Engineer: The target is an excisionase family DNA binding domain protein from Burkholderiales.

Target sequence: MSTPTESVLTVKEVADYLRVNQRTVYRLAVERRLPGFKVGATWRFKRGDIDAWIAAQSSAIASPDAAAAPGEGRKT

Starting nanobody, numbered sequentially: QLQLVESGGGLVQAGGSMRLSCAASGTIEDNVMGWHRQAPGKQRELVAKIFFHRISYDDSVKGRFTISRDNTKNTVYLQMNSLKVEDTAVYYCAAAVLTGGTKVYWGQGTQVTVSS

A model of the two together, with the target as the first chain:
């Protein structure tokens, strides 16, 4: 049957998925802002990790009770 | 620290159009950017968000509002068409940044008033 586990993506595939230049994907990976890992000299990405990264930011911005101006809110 | 400055608000007649801009002090291409609004006496509500090519709208504005961005200018836009009196609110730009923990940054807001 089909493989049930998550896809492993190349830089090009992530760039296509996010619709950005490959240079942006490389930069984000090097800066550790986009979750990825190296296989030899190349970057690889788990699809699930990319989706989790997207979800975390999207959830934060959707909060309807965010009353804080910059520097006002309570967190943690 | 990301700073956000909204502009483009003002007074417009119902049925009219208006474009809001949000200038960021740094790169926005890897952040979720969004527009919220808060009418007098109401809670702030998410109107639209954009993350790379993923766009989402509140049902009350679908088909009338369009969020977009220009990564080279670090600017996010909200094109508002077919405006209604109920769209009257302060509109806030927001950014969600994930850099070890998730932080949301807000602008100071721009007033949009729709008159009948």
């Amino acid at each position: 049957m089909s493989t049930p586990t998550e896809s492993v993506l190349t830089v090009k595939e992530v760039a296509d998925y996010l619709r950005v230049n490959q240079r942006t994907v490389y930069r984000l990976a090097v800066e550790r802002r986009l979750p990825g890992f190296k296989v030899g000299a190349t970057w690889r990405f788990k699809r699930g990790d990319i989706d989790a990264w997207i979800a975390a930011q999207s959830s934060a911005i959707a909060s309807p009770d965010a009353a804080a101006a910059p520097g006002e809110g309570r967190k943690t | 620290q990301l700073q956000l400055v909204e502009s483009g608000g003002g007074l417009v007649q119902a049925g009219g159009s208006m474009r809001l801009s949000c200038a960021a002090s740094g790169t926005i291409e890897d952040n979720v950017m969004g527009w919220h609004r808060q009418a007098p006496g109401k809670q702030r509500e998410l109107v639209a968000k954009i993350f790379f090519h993923r766009i989402s709208y509140d049902d009350s504005v679908k088909g009338r509002f369009t969020i977009s961005r220009d990564n080279t200018k670090n600017t996010v836009y909200l094109q508002m068409n077919s405006l209604k009196v109920e769209d009257t609110a302060v509109y806030y730009c927001a950014a969600a940044v994930l850099t070890g923990g998730t932080k949301v940054y807000w602008g100071q807001g721009t007033q949009v008033t729709v008159s009948s």

All structures and binding effects here are model predictions, so experiments might show something different.

What do F51D and R54I do together? Binder Phe51 rests on target Trp53 and Ile54, and binder Arg54 on the same isoleucine.

Analyst: Predicted affinity is about level, so the start remains the current lead. Asp51 only grazes target Ile54, Gln57 and Ser58, and the new isoleucine has no steady partner. The contacts don't explain why the lost packing is tolerated.

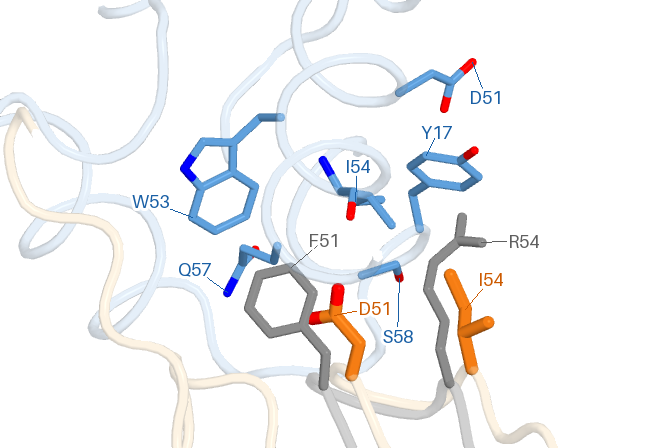
F51D and R54I near target Trp53, Ile54 and Gln57, with old side chains gray, new ones orange and target residues blue. Dashes in these pictures mark polar contacts in a single prediction; some don't hold up in repeat predictions, and the text doesn't count them.

Engineer: What about H53G with V104Y? Binder His53 lies against target Leu18 and Arg19, and Val104 against target Ala60.

Analyst: Predicted affinity falls. The modelled complex is too uncertain to show new contacts or a cause.

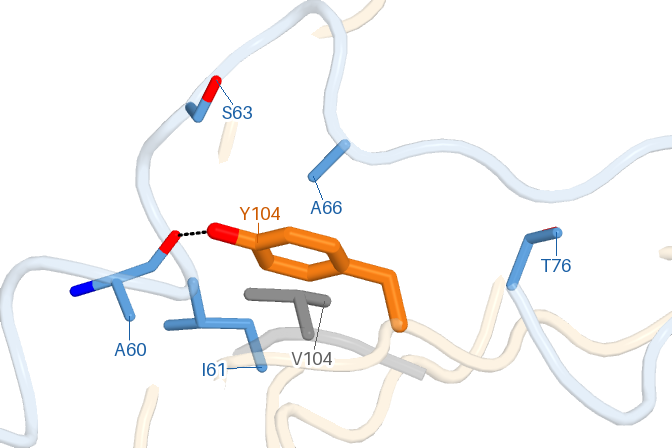
V104Y near target Ala60, Ile61 and Ser63.

Engineer: And R54I with A96S? Binder Arg54 touches target Ile54, while Ala96 meets target Gln57 and Ile61.

Analyst: The predicted effect is neutral. The new isoleucine keeps the contact with target Ile54, and Ser96 brushes target Gln57, Ala60 and Ile61. Binder Glu29 loses its salt bridge to target Arg27, which suggests that bridge is dispensable.

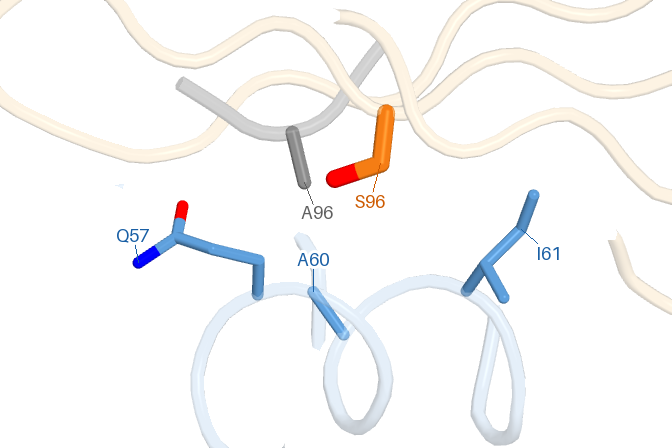
A96S beside target Gln57, Ala60 and Ile61.

Engineer: How do V32P and R54F fare? Binder Val32, in CDR1, sits on target Gln57 and Ile61, and Arg54, in CDR2, on target Ile54.

Analyst: Predicted affinity rises sharply, and this variant becomes the current lead. Pro32 keeps valine's partners, while Phe54 reaches target Tyr17 as well as Ile54, although a few contacts disappear elsewhere. Proline may stiffen its loop, and an aromatic ring may suit that hydrophobic patch, but their contributions can't be separated.

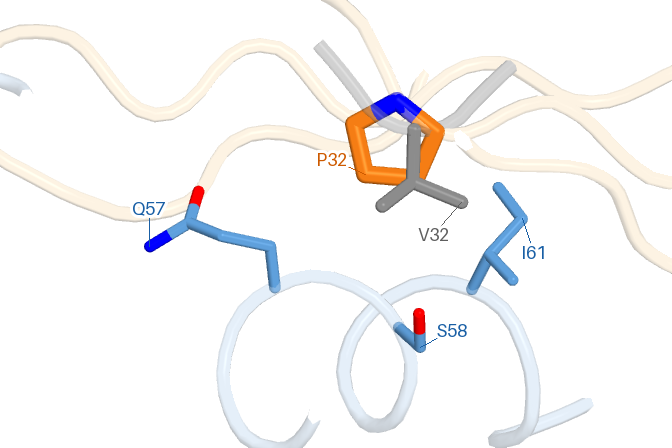
V32P beside target Gln57, Ser58 and Ile61.

Engineer: What about D30R with M33W? Binder Asp30 forms salt bridges with target Arg27 and Arg33 and touches Leu28. Binder Met33 grazes target Ile61.

Analyst: This is expected to be a much weaker binder. It docks differently, with Arg30 pairing with target Glu6 and Asp49, while Trp33 still only grazes target Ile61. A positive charge facing two arginines probably disfavors the original arrangement, though the bulky tryptophan could contribute.

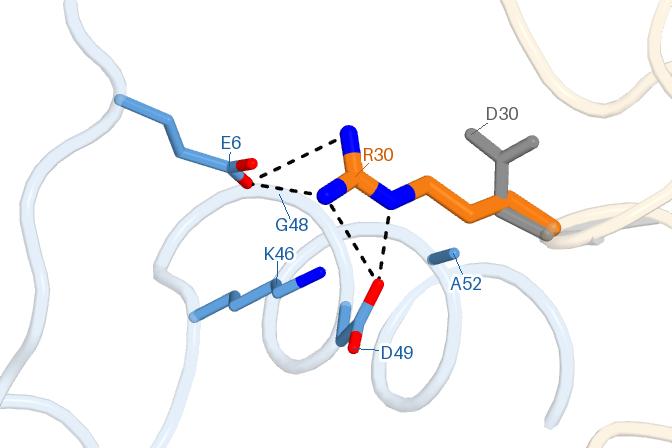
D30R near target Glu6, Gly48, Asp49 and Ala52, with the old binder laid onto the new pose.

Engineer: And F51R with F54M? Binder Phe51 contacts target Trp53, Ile54 and Gln57, and Phe54 covers target Tyr17 and Ile54.

Analyst: The predicted effect is strongly negative. Arg51 keeps target Trp53 and hydrogen bonds to Gln57 but leaves Ile54, which is Met54's only partner. Since an earlier variant tolerated losing Phe51, removing the ring at binder position 54 may be the greater cost.

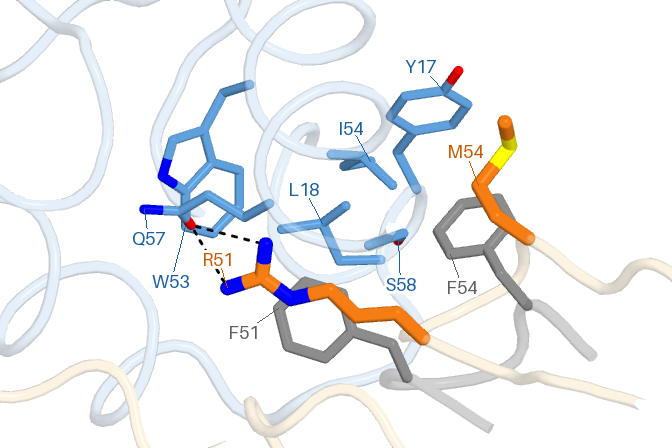
F51R and F54M among target Tyr17, Trp53, Ile54 and Gln57.

Engineer: What does F52M do alone? Binder Phe52 nestles against target Leu18, Val20 and Trp53.

Analyst: Predicted affinity hardly moves, so the current lead keeps Phe52. Met52 holds target Val20 and Trp53, suggesting that a long, flexible hydrophobic side chain can replace the ring. Binder Phe54 also loses target Tyr17, so that contact seems not to be essential.

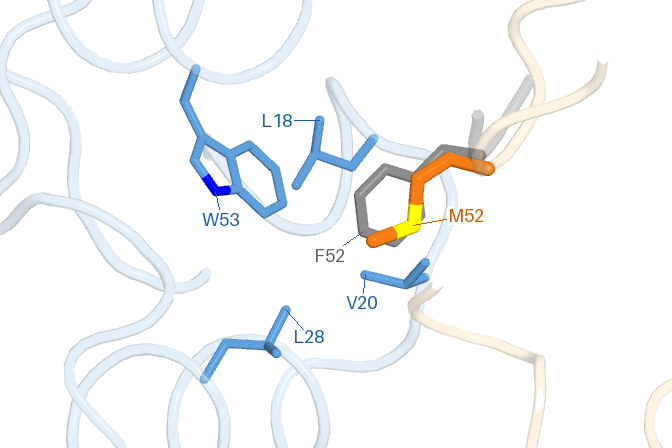
F52M beside target Leu18, Val20 and Trp53.

Engineer: In CDR3, what about L98V with T99R? Binder Leu98 lies on target Gln57, and Thr99 just reaches target Arg33.

Analyst: The predicted effect is positive, and both substitutions join the current lead. Val98 keeps target Gln57, Arg99 lies against target Arg33, and binder Ala96 gains target Ala60. The added packing may outweigh repulsion between the two arginines, but neither substitution can be credited alone.

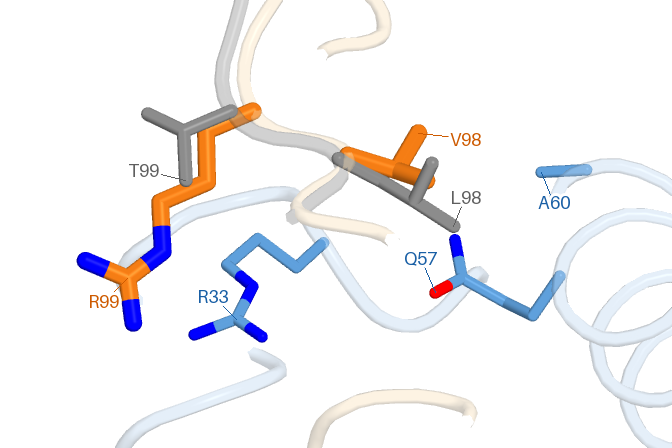
L98V and T99R near target Arg33, Gln57 and Ala60.

Engineer: How about H53Y with T102Q? Binder His53 contacts target Leu18 and Arg19 and hydrogen bonds to the Leu18 backbone. Binder Thr102 skims target Ala60, Arg74 and Thr76.

Analyst: Predicted affinity falls steeply. Tyr53 keeps the packing, but its hydrogen bond goes to the backbone of target Tyr17, and Gln102 settles on target Ala60. The longer ring may fit less well, or glutamine may be unwelcome.

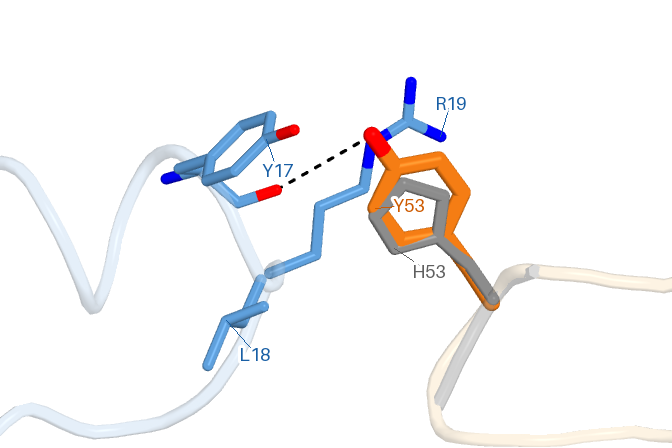
H53Y beside target Tyr17, Leu18 and Arg19.

Engineer: And F52I with R99E? Binder Phe52 spans target Leu18, Val20 and Trp53, while Arg99 adjoins target Arg33.

Analyst: A far weaker binder is expected. Ile52 reaches only target Leu18, and Glu99 touches target Arg33 without forming a salt bridge. The likely cost is that the shorter, branched isoleucine can't span the hydrophobic patch, although glutamate may share the blame.

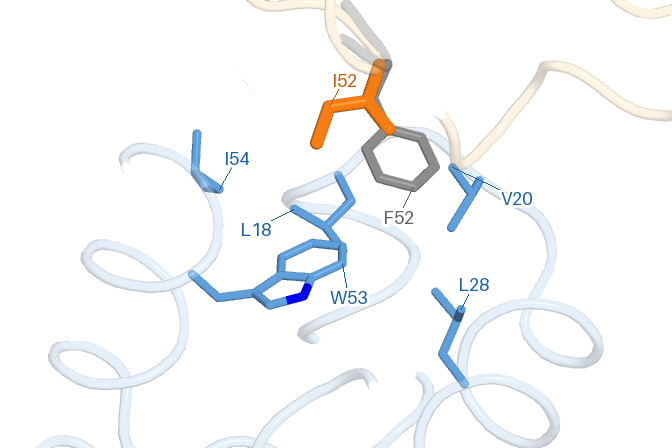
F52I near target Leu18, Val20 and Trp53.

Engineer: What happens with G34W and T102Q? Binder Gly34 has only light contact with target Ile61, as does Thr102 with target Ala60, Arg74 and Thr76.

Analyst: There is a large fall in predicted affinity. Trp34 meets target Ile61 and Gln102 meets target Ala60, but binder Leu46, Lys49 and Ala94 lose target Ala62, Ser58 and Ile61, respectively. Tryptophan may wedge that helix away. However, T102Q has now appeared in two steep falls and is also suspect.

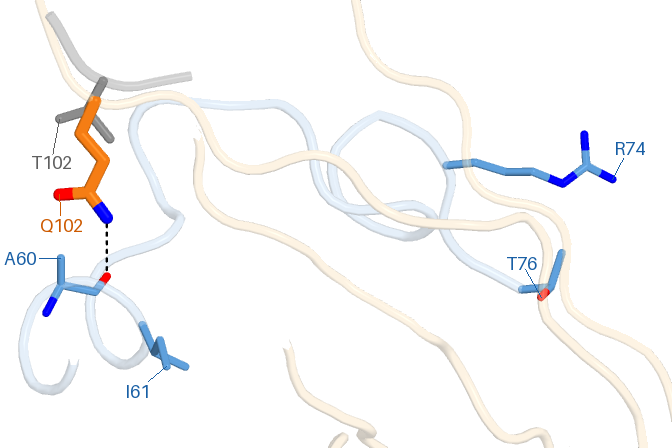
T102Q near target Ala60, Arg74 and Thr76.

Engineer: What about K49W with R99Q? Binder Lys49 lies along target Ser58 and Ile61, and Arg99 against target Arg33.

Analyst: Predicted binding is essentially unchanged, and the current lead stays. The binder shifts, with Trp49 keeping lysine's partners and adding target Ala62. Gln99 still touches target Arg33, to which binder Asn31 now hydrogen bonds. Neither positive charge appears indispensable.

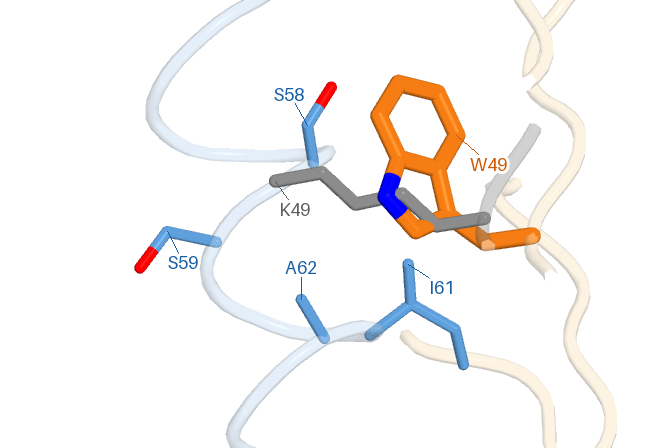
K49W beside target Ser58, Ile61 and Ala62.

Engineer: And K49E alone, replacing that same lysine on target Ser58 and Ile61?

Analyst: Predicted affinity falls a long way. Glu49 keeps target Ile61 but loses Ser58. Lysine and tryptophan both offer substantial nonpolar surface, so a shorter, acidic side chain probably covers the helix poorly and is costly to bury.

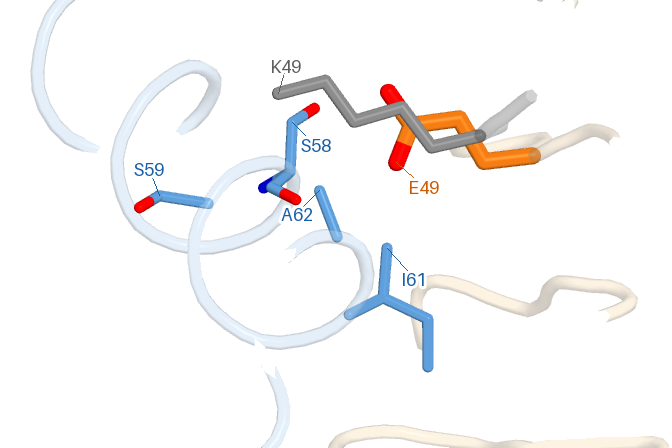
K49E beside target Ser58, Ile61 and Ala62.

Engineer: How do M33F and F52A fare? Binder Met33 brushes target Ile61, and Phe52 covers target Leu18, Val20 and Trp53.

Analyst: The pair has a strongly negative predicted effect. Phe33 adds no packing, and Ala52 retains only target Leu18. As with isoleucine there, losing target Val20 and Trp53 is a plausible cause, though M33F may also hurt.

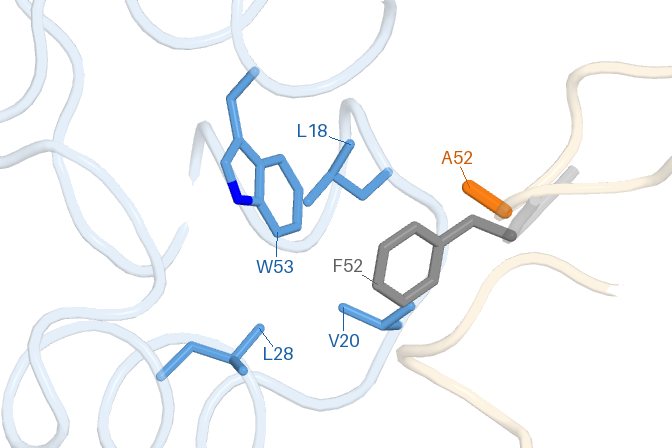
F52A near target Leu18, Val20 and Trp53.

Engineer: What about V98Y with T102Y? Binder Val98 rests on target Gln57, and Thr102 skims target Ala60, Arg74 and Thr76.

Analyst: This variant is expected to be a weaker binder. Tyr98 leaves target Gln57 and merely grazes Arg33. Tyr102 takes up target Gln57 and Ala60, while binder Ala96 loses that alanine. Two large rings may crowd CDR3.

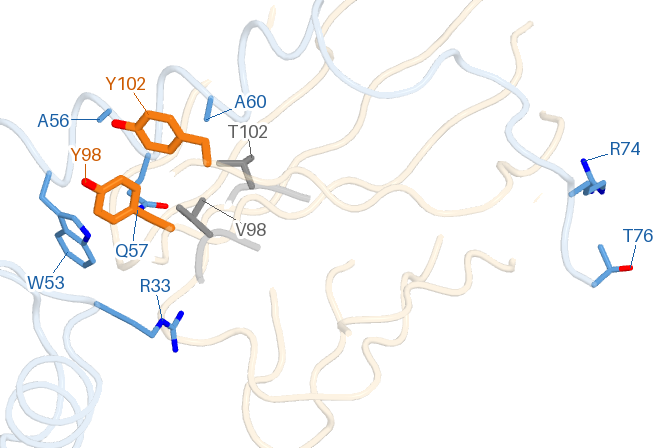
V98Y and T102Y near target Arg33, Gln57 and Ala60.

Engineer: And N31L? Binder Asn31 makes only glancing contact with target Arg33.

Analyst: Predicted affinity rises, making this the current lead. Leu31 touches target Arg33 just as lightly, so the contacts don't account for the gain.

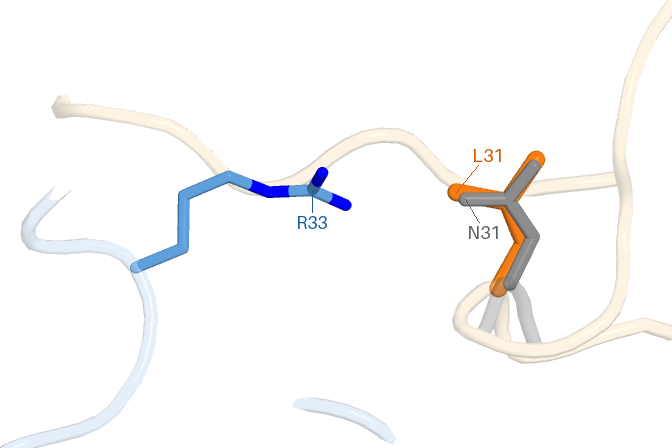
N31L beside target Arg33.

Engineer: What does V104Y do by itself? Binder Val104 now brushes target Ala60 and Arg74.

Analyst: The predicted effect is negligible, so it isn't carried forward. Tyr104 contacts target Ala60 and Pro64 and hydrogen bonds to the Ala60 backbone, perhaps offset by binder Ala94 and Ala96 losing their packing. This points to H53G in the earlier pair's fall, although the background differed.

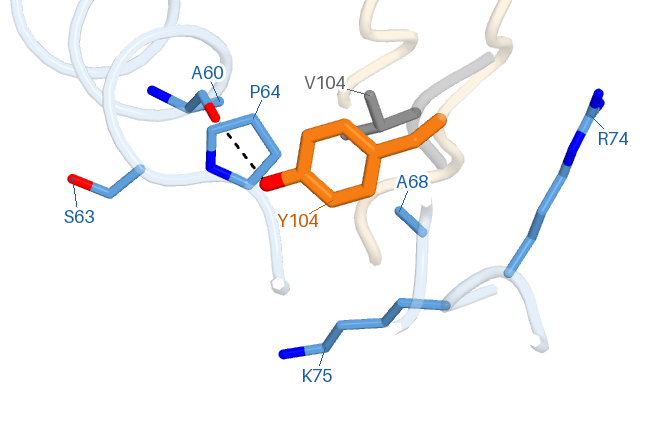
V104Y near target Ala60, Pro64 and Arg74.

Engineer: How about E29W with F54L? Binder Glu29 hydrogen bonds to target Thr24, and Phe54 lies on target Tyr17 and Ile54.

Analyst: Predicted affinity falls sharply. Trp29 rests on target Thr24 without the hydrogen bond, and Leu54 scarcely reaches target Ile54. Binder Asp30 also loses its bridge to target Arg27 and its contact with Leu28. Either the disturbed CDR1 or the missing Phe54 ring could be responsible.

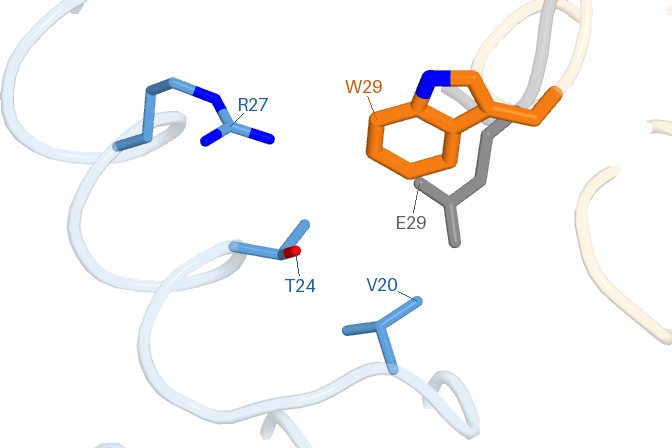
E29W near target Val20, Thr24 and Arg27.

Engineer: Which design is best overall?

Analyst: The one carrying N31L, V32P, R54F, L98V and T99R. It has a confidently modelled interface and is expected to be a much stronger binder than the start.

Its sequence: QLQLVESGGGLVQAGGSMRLSCAASGTIEDLPMGWHRQAPGKQRELVAKIFFHFISYDDSVKGRFTISRDNTKNTVYLQMNSLKVEDTAVYYCAAAVVRGGTKVYWGQGTQVTVSS

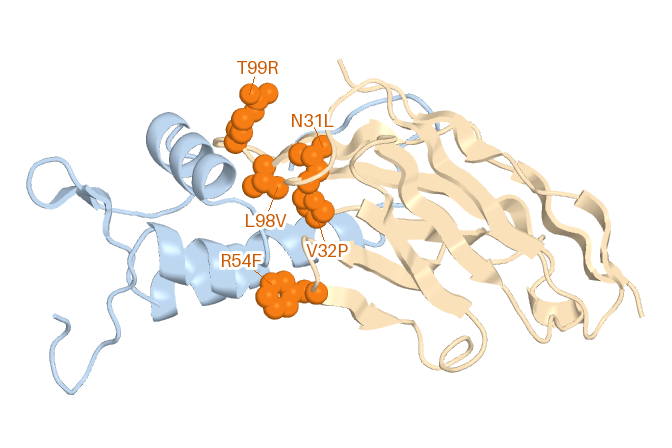
The final complex, with the target pale blue, the binder pale orange and side chains that differ from the start as orange spheres.

Engineer: What does this target want from a binder?

Analyst: The predictions favor a hydrophobic CDR2 over target Tyr17, Leu18, Val20, Trp53 and Ile54. That means phenylalanine at binder position 54, phenylalanine or methionine at 52, and probably His53 for its backbone hydrogen bond. Along the target helix from Gln57 to Ile61, they favor compact Pro32 and Val98 in the binder, with lysine or tryptophan at 49. Binder Asp30 complements target Arg27 and Arg33, and beside the latter, the binder does well with Leu31 and with arginine or glutamine at 99.

The clearest thing to avoid is glutamate at binder position 49. On the less certain evidence of paired substitutions, the predictions also disfavor a positive charge at 30, short side chains at 52, replacing His53 or Phe54, and added bulk at 29, 33, 34, 98 or 102.